# Fitting a nanobody to the Pam3 plug protein gp18

The nanobody covered a largely hydrophobic surface of the cyanophage baseplate Pam3 plug gp18 domain-containing protein, made up of an N-terminal stretch, neighbouring strands and loops, and a few charged side chains.

Target sequence: MGISTIPLRAIASQSVNVILAGQPCTIDLRQRGGRQYLSLSLNGTPICQGVLLVNRSAIVRAAYTGFIGDIAVIDTQGDDAPEYTGWGTRWFLAFNDAV

Starting nanobody: QVQLQESGGGLVQPGGSLRLSCAASGRTSSRDPMSWFRQAPGKEREFVAVALHIGNATFYADSVQGRFTVSRDDAKNTVYLQMNSLKPEDTAVYYCAILVITPGFEPSQYWGQGTQVTVSS

Co-folded model of the target and the binder:
Amino acid sequence: MGISTIPLRAIASQSVNVILAGQPCTIDLRQRGGRQYLSLSLNGTPICQGVLLVNRSAIVRAAYTGFIGDIAVIDTQGDDAPEYTGWGTRWFLAFNDAV
Amino acid sequence: QVQLQESGGGLVQPGGSLRLSCAASGRTSSRDPMSWFRQAPGKEREFVAVALHIGNATFYADSVQGRFTVSRDDAKNTVYLQMNSLKPEDTAVYYCAILVITPGFEPSQYWGQGTQVTVSS
């Protein structure tokens, strides 16, 4: 059990395939109006779509979706929403497998 | 409490190589991201590289991409920075950092004391 970080490139839009607690997931990040939005699929099934990313807000709330764990953005230098140029340096996408 | 100890800095000629090491001790996990930063005199601290647990992913600042390689040895709780093709612009104090995230998504970032790298002919 523990917290891991999901690898993201510092680019405006991306789709990342990652295994989270044994769950084959796709995370889509999209840039709209200067903000980052996240969609998560598990085995091709949408878990959440178009969630506006803010600091330290749990994204999935696993009890309602059947997804094991939860995801949040972490700002290491303040309390700001993520900017895509800061992925992997200032902002991290964290996964907690114990929720 | 987390402590980081860098080593491996020194004086090197342009085009040369150095390997920095950073040993972590205390309450850490192989899941915690470990990073290298640097600070040249009169400048702000800047990102160099990060090693993540998932997928063994690594990311680099544009200025060092292709020349520096970050790696980690989880058994030793140690991260390395292999620096090749060094330039005078790489002269700086190099700092190791580790990001510890609690279950409530609260970050704590810990820093080493730094190791000097000087690239000069």

Numbering runs sequentially along each chain, without an antibody scheme. All structures and binding outcomes here were computed, not measured. Every swap was made in the nanobody, and each mutant was built from and compared with the reference, the best design up to that point.

## 1. Positions 59 and 101

With leucine in place of Phe59 and alanine in place of Ile101, the predicted effect was strongly negative. In CDR2, Phe59 had lain against target Pro7, Leu8 and Arg9; in CDR3, Ile101 had met target Ile3 and Ile74. The mutant could not be placed reliably. Lost hydrophobic bulk was a plausible cause, though neither swap was tested alone.

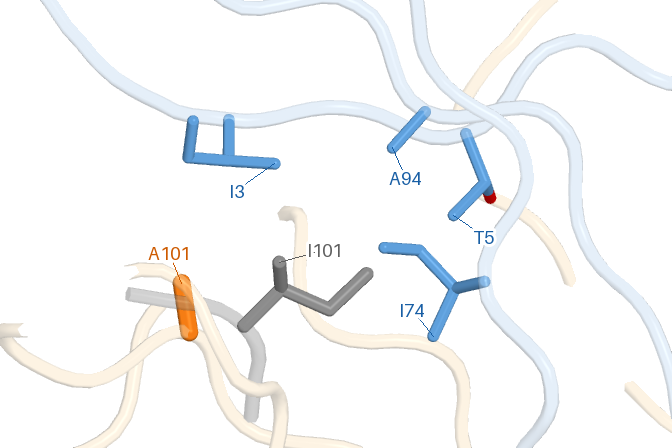
Alanine in place of Ile101, overlaid on the earlier pose near target Ile3 and Ile74, with the old side chain gray, the new orange and target residues blue. Throughout, dashed lines are the polar contacts of just the one model drawn; the text goes by what most predictions agree on, which may be fewer bonds.

## 2. Positions 54 and 59

Leucine in place of Ile54, with methionine in place of Phe59, ranked better. Leu54 kept target Ile6 and Pro7 and exchanged Ser4 and Thr5 for Val18, a more hydrophobic partner. Met59 moved to target Gly88, while the binder's Leu52 gained target Phe92. This pair became part of the reference.

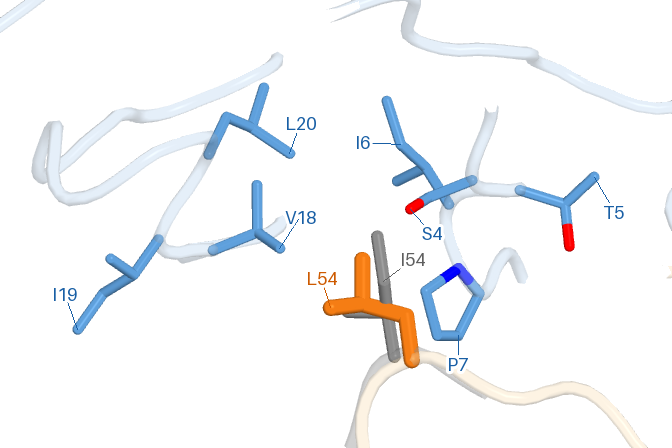
Leucine in place of Ile54, beside target Ile6, Pro7 and Val18.

## 3. Position 106

Tyrosine in place of Glu106 was predicted to be harmless but no improvement. The CDR3 glutamate had only grazed target Arg56, whereas tyrosine leaned on it and formed a hydrogen bond. The neighbouring binder backbone also bonded to Arg56, but Pro103 lost its backbone bond to target Asn96. These changes may have cancelled, and Glu106 stayed.

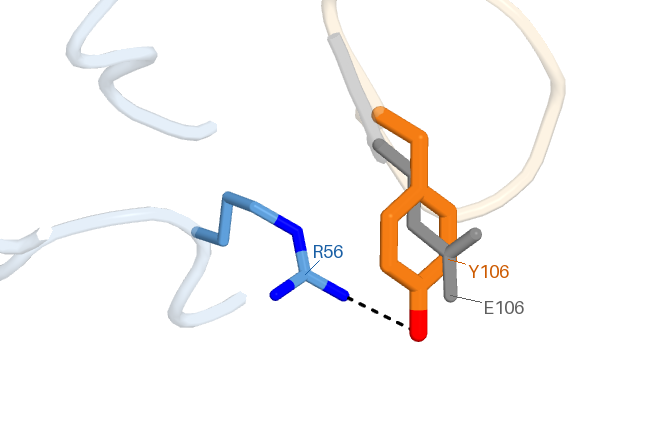
Tyrosine in place of Glu106, beside target Arg56.

## 4. Positions 28 and 54

A mutant with isoleucine in place of both Thr28 and Leu54 came out behind in the prediction. Neither residue at CDR1 position 28 made lasting contact. Ile54 returned to target Ser4 and Thr5, giving up Val18, and the binder's Pro103 lost its bond to target Asn96. Leucine's branching probably suited this patch better, although the second swap left that unproven.

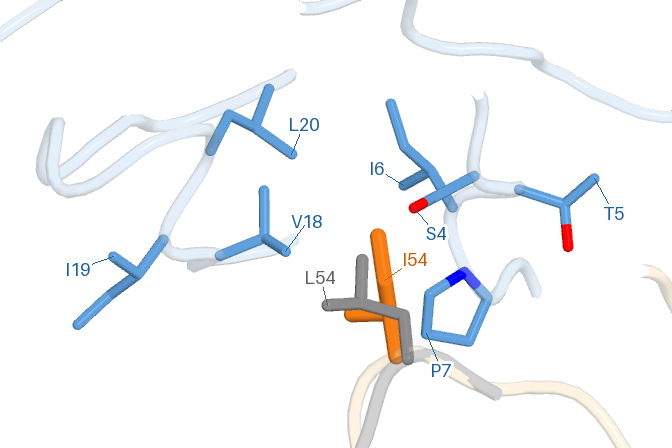
Isoleucine in place of Leu54, near target Ser4, Thr5, Pro7 and Val18.

## 5. Position 105

Tryptophan in place of Phe105 was predicted to be helpful. The CDR3 phenylalanine had rested on target Ile71, Ala72, Ile74, Ala94 and Asn96. The larger indole kept these and reached Arg56 and Asp70. Broader coverage apparently outweighed the loss of the binder's Pro103 backbone bond to Asn96, and Trp105 joined the reference.

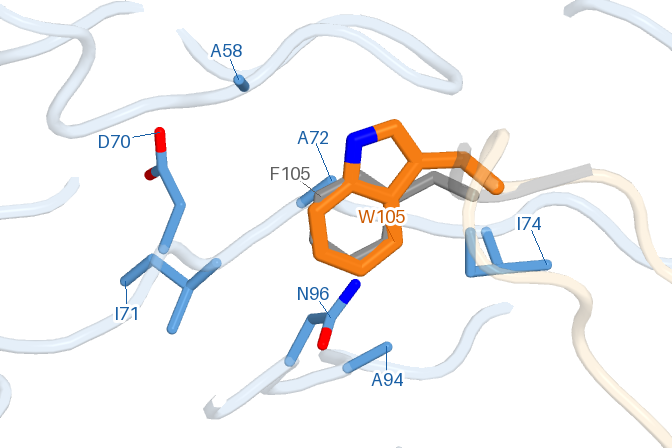
Tryptophan in place of Phe105, among target Asp70, Ile71, Ala72, Ile74, Ala94 and Asn96.

## 6. Positions 59 and 105

Putting phenylalanine in place of both Met59 and Trp105 ranked far worse. Position 59 left target Trp87 and Gly88 for Pro7, and position 105 no longer reached target Arg56 or Asp70. The binder's Leu52 also lost target Phe92. Recovery of the Pro103 bond to target Asn96 evidently did not compensate.

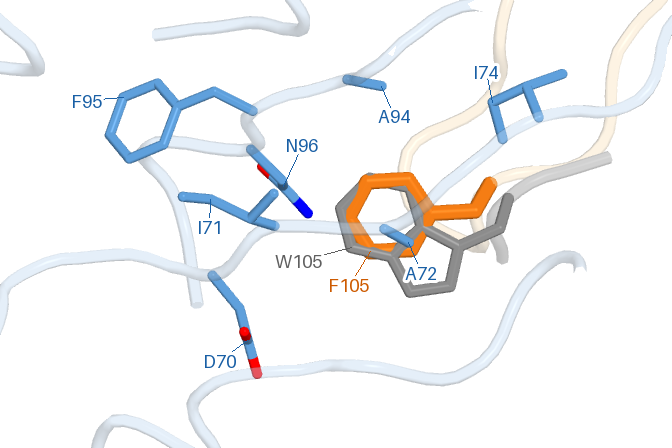
Phenylalanine in place of Trp105, near target Ile71, Ala72, Ile74 and Ala94.

## 7. Positions 57 and 101

The predicted effect of proline in place of Ala57 and phenylalanine in place of Ile101 was strongly negative. Ala57 had touched target Pro7, and Ile101 had sat against target Ile3 and Ile74. No dependable binding mode emerged. Proline might have strained CDR2, or the aromatic ring might have crowded its site.

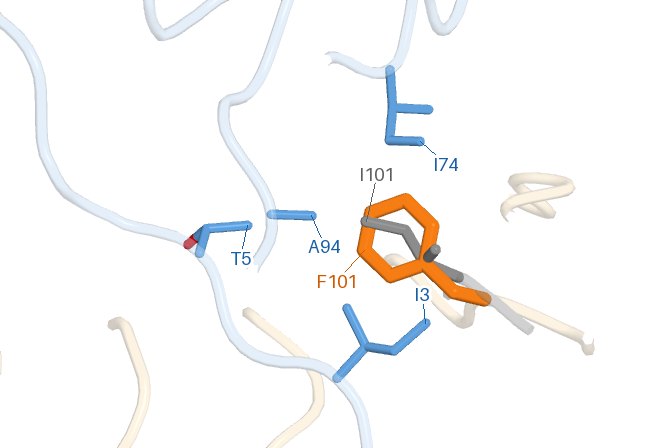
Phenylalanine in place of Ile101, near target Ile3, Thr5, Ile74 and Ala94.

## 8. Positions 54 and 99

Arginine in place of Leu54, together with phenylalanine in place of Leu99, came out far behind in the prediction. Leu54 had covered target Ile6 and Pro7, and CDR3's Leu99 had met target Thr76 and Phe92. The mutant's position was too uncertain to assign contacts. Either a charge on a hydrophobic patch or extra bulk at 99 could have been responsible.

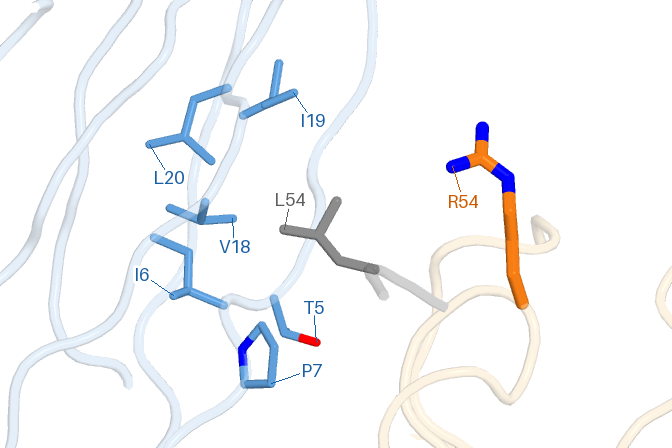
Arginine in place of Leu54, overlaid on the earlier pose near target Ile6, Pro7 and Val18.

## 9. Positions 99 and 103

With valine in place of Leu99 and arginine in place of Pro103, the mutant ranked about level. Valine preserved the contacts with target Thr76 and Phe92. Where proline had only brushed target Ile3 and Asn96, arginine packed against Ile3, hydrogen-bonded to Asn96 and formed a salt bridge with Asp97. Exposed polar pairs compete with water, which may explain the lack of gain. Neither swap was kept.

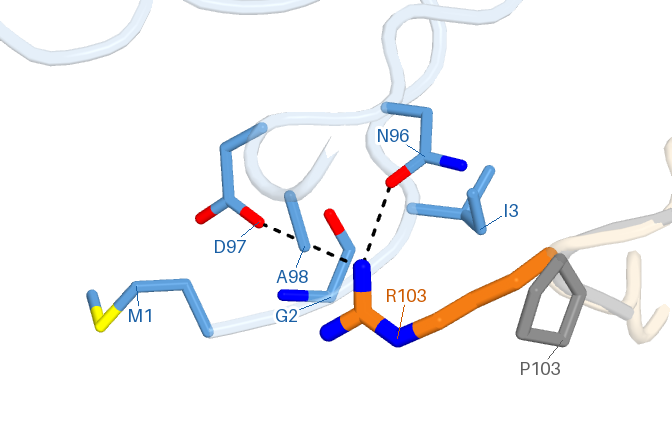
Arginine in place of Pro103, beside target Ile3, Asn96 and Asp97.

## 10. Positions 33 and 102

Glycine in place of Pro33, paired with isoleucine in place of Thr102, was predicted to be harmful. The CDR1 proline had pressed on target Thr5 and Phe92, and glycine held neither. Position 102 only skimmed target Ile3 before and after. Although other contacts shifted too, losing the proline ring seemed the likelier cause.

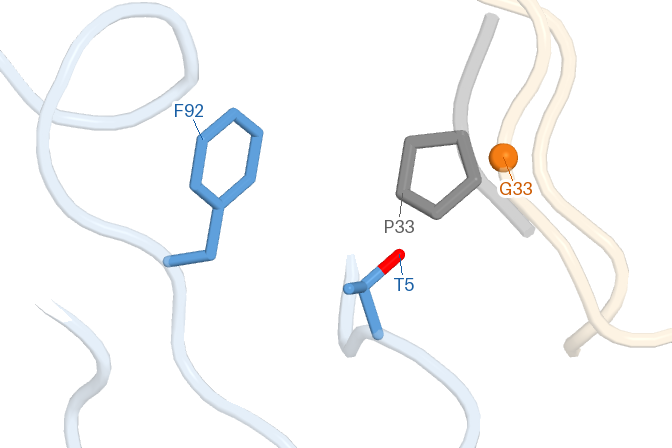
Glycine in place of Pro33, near target Thr5 and Phe92.

## 11. Position 104

For asparagine in place of Gly104, the predicted effect was neutral. Neither residue engaged the target consistently, so this CDR3 position appeared to tolerate a small polar side chain without profiting from it. The reference kept glycine.

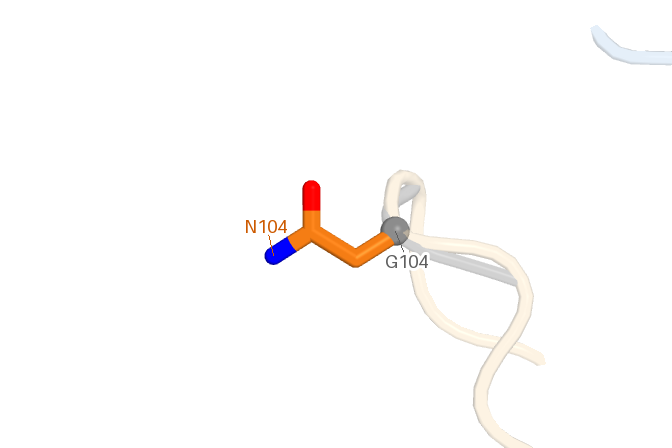
Asparagine in place of Gly104, with no target residue close enough to draw.

## 12. Positions 105 and 106

Phenylalanine in place of Trp105 and aspartate in place of Glu106 together ranked worse. Like the reference's glutamate, aspartate formed a salt bridge with target Arg56, but the smaller ring at 105 lost Arg56 and Asp70. Given mutant 5, the ring was the more probable culprit.

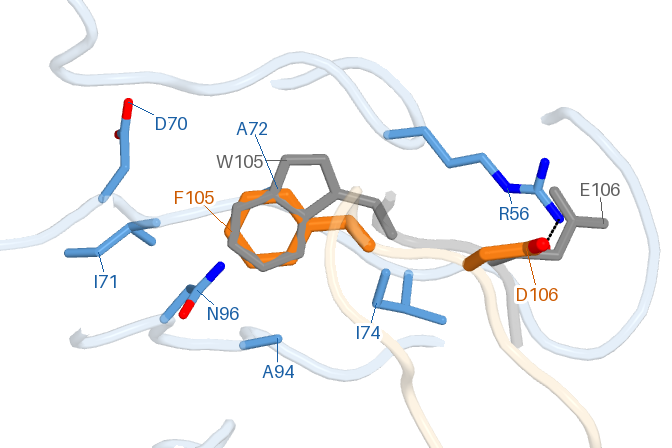
Phenylalanine in place of Trp105 and aspartate in place of Glu106, near target Arg56, Asp70 and Ile74.

## 13. Positions 54 and 57

The combination of phenylalanine in place of Leu54 and arginine in place of Ala57 was predicted to be very harmful. Phe54 retained target Pro7 and touched Val18 but lost Ile6. Arg57 still met Pro7, yet brought its positive charge near target Arg9. The binder's Arg31 also slipped from target Gly2 and Ile3 to Ser4. Both repulsion and altered fit may have contributed.

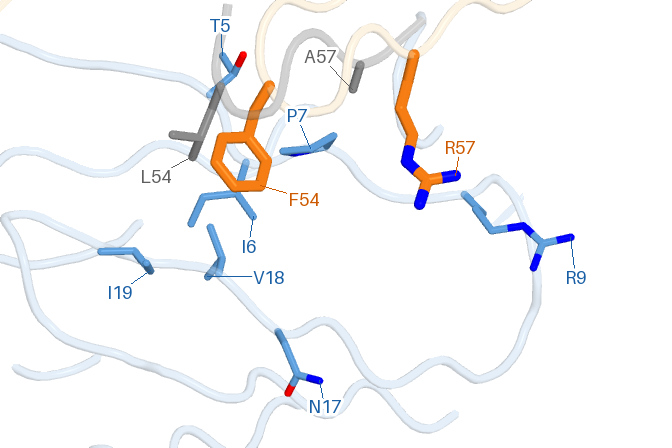
Phenylalanine in place of Leu54 and arginine in place of Ala57, near target Ile6, Pro7, Arg9 and Val18.

## 14. Position 57

On its own, proline in place of Ala57 ranked far worse. Contact with target Pro7 disappeared, while the binder's Leu54 lost target Ile6 and Met59 lost target Trp87. These wider losses suggested that proline's constrained backbone disturbed CDR2. This swap could by itself have accounted for mutant 7's poor ranking.

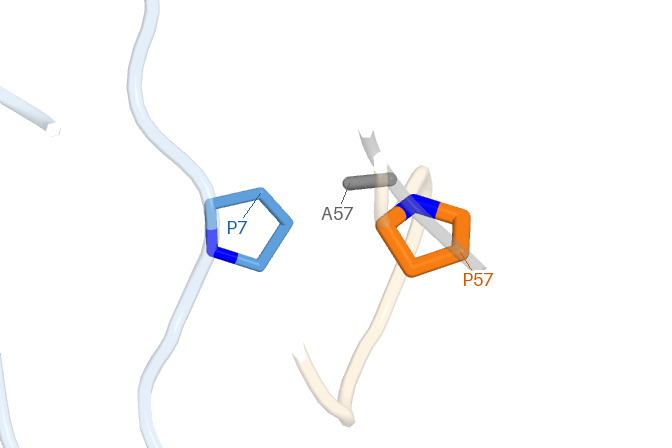
Proline in place of Ala57, near target Pro7.

## 15. Positions 55 and 109

Leucine in place of Gly55, with threonine in place of Gln109, came out ahead in the prediction. Glycine had made no stable contact, whereas leucine extended CDR2 onto target Pro7 and Val18. Position 109 remained marginal to target Thr76. Elsewhere, the binder's Pro107 gained Thr76 and Leu52 lost target Phe92. Filling position 55 was the more plausible benefit, but was not tested separately. Both swaps entered the reference.

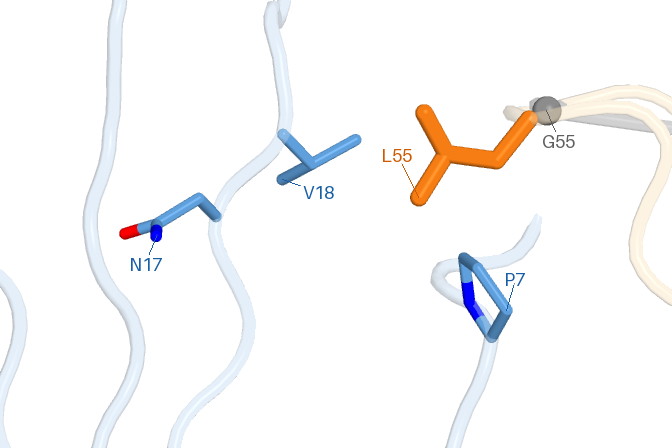
Leucine in place of Gly55, beside target Pro7, Asn17 and Val18.

## 16. Position 55

Asparagine in place of Leu55 ranked about the same. It kept target Pro7 and traded packing on Val18 for a hydrogen bond to the backbone of Asn17. The site therefore seemed to accept either polar or hydrophobic contact. Leucine was retained.

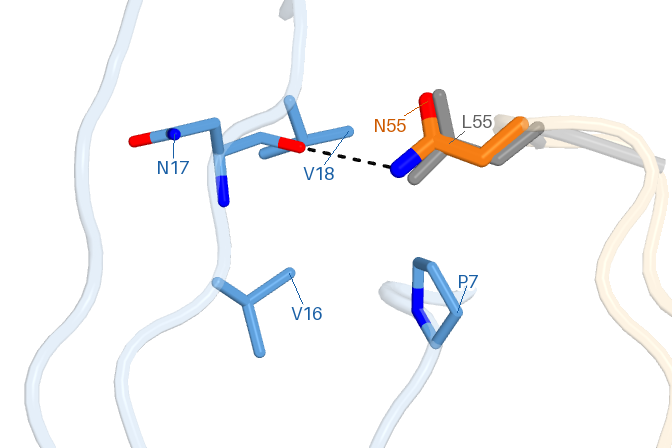
Asparagine in place of Leu55, near target Pro7, Asn17 and Val18.

## What the predictions favored

Mutant 15 was the best design overall. It carried Leu54, Leu55, Met59, Trp105 and Thr109, ranked far better than the start, and had a confidently modelled interface.

Final nanobody: QVQLQESGGGLVQPGGSLRLSCAASGRTSSRDPMSWFRQAPGKEREFVAVALHLLNATMYADSVQGRFTVSRDDAKNTVYLQMNSLKPEDTAVYYCAILVITPGWEPSTYWGQGTQVTVSS

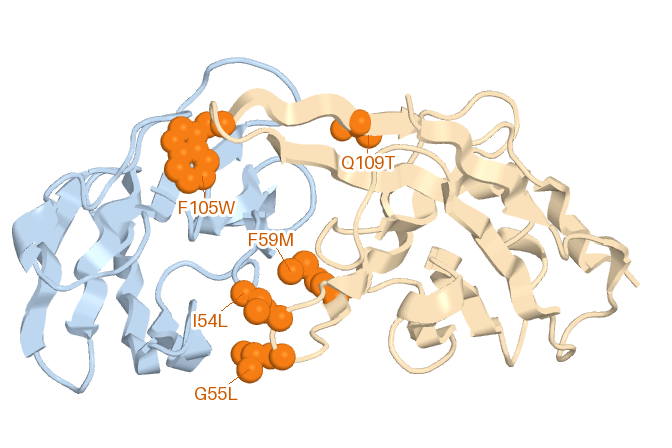
The final complex, with the target pale blue, the binder pale orange and side chains that differ from the start shown as orange spheres.

In CDR3, the predictions favored a broad aromatic at 105, with tryptophan spanning the target from Arg56 and Asp70 to Ala94 and Asn96. Aliphatic residues supported it: Ile101 against target Ile3 and Ile74, and leucine or valine at 99 against target Thr76 and Phe92. CDR1's Pro33 also covered Phe92.

In CDR2, they favored leucine at 54, leucine or asparagine at 55 and alanine at 57 around target Pro7, with methionine at 59 near target Gly88. Apart from the tryptophan, the retained swaps arrived in pairs, so their individual worth remained uncertain.

Extra polar contacts from binder positions 103 and 106 brought no predicted gain. The clearest things to avoid were proline at 57 and a smaller ring at 105. On evidence from paired swaps only, the predictions also disfavored arginine at 54 or 57, phenylalanine at 54, 59 or 99, and stripping the side chain at 33 or 101.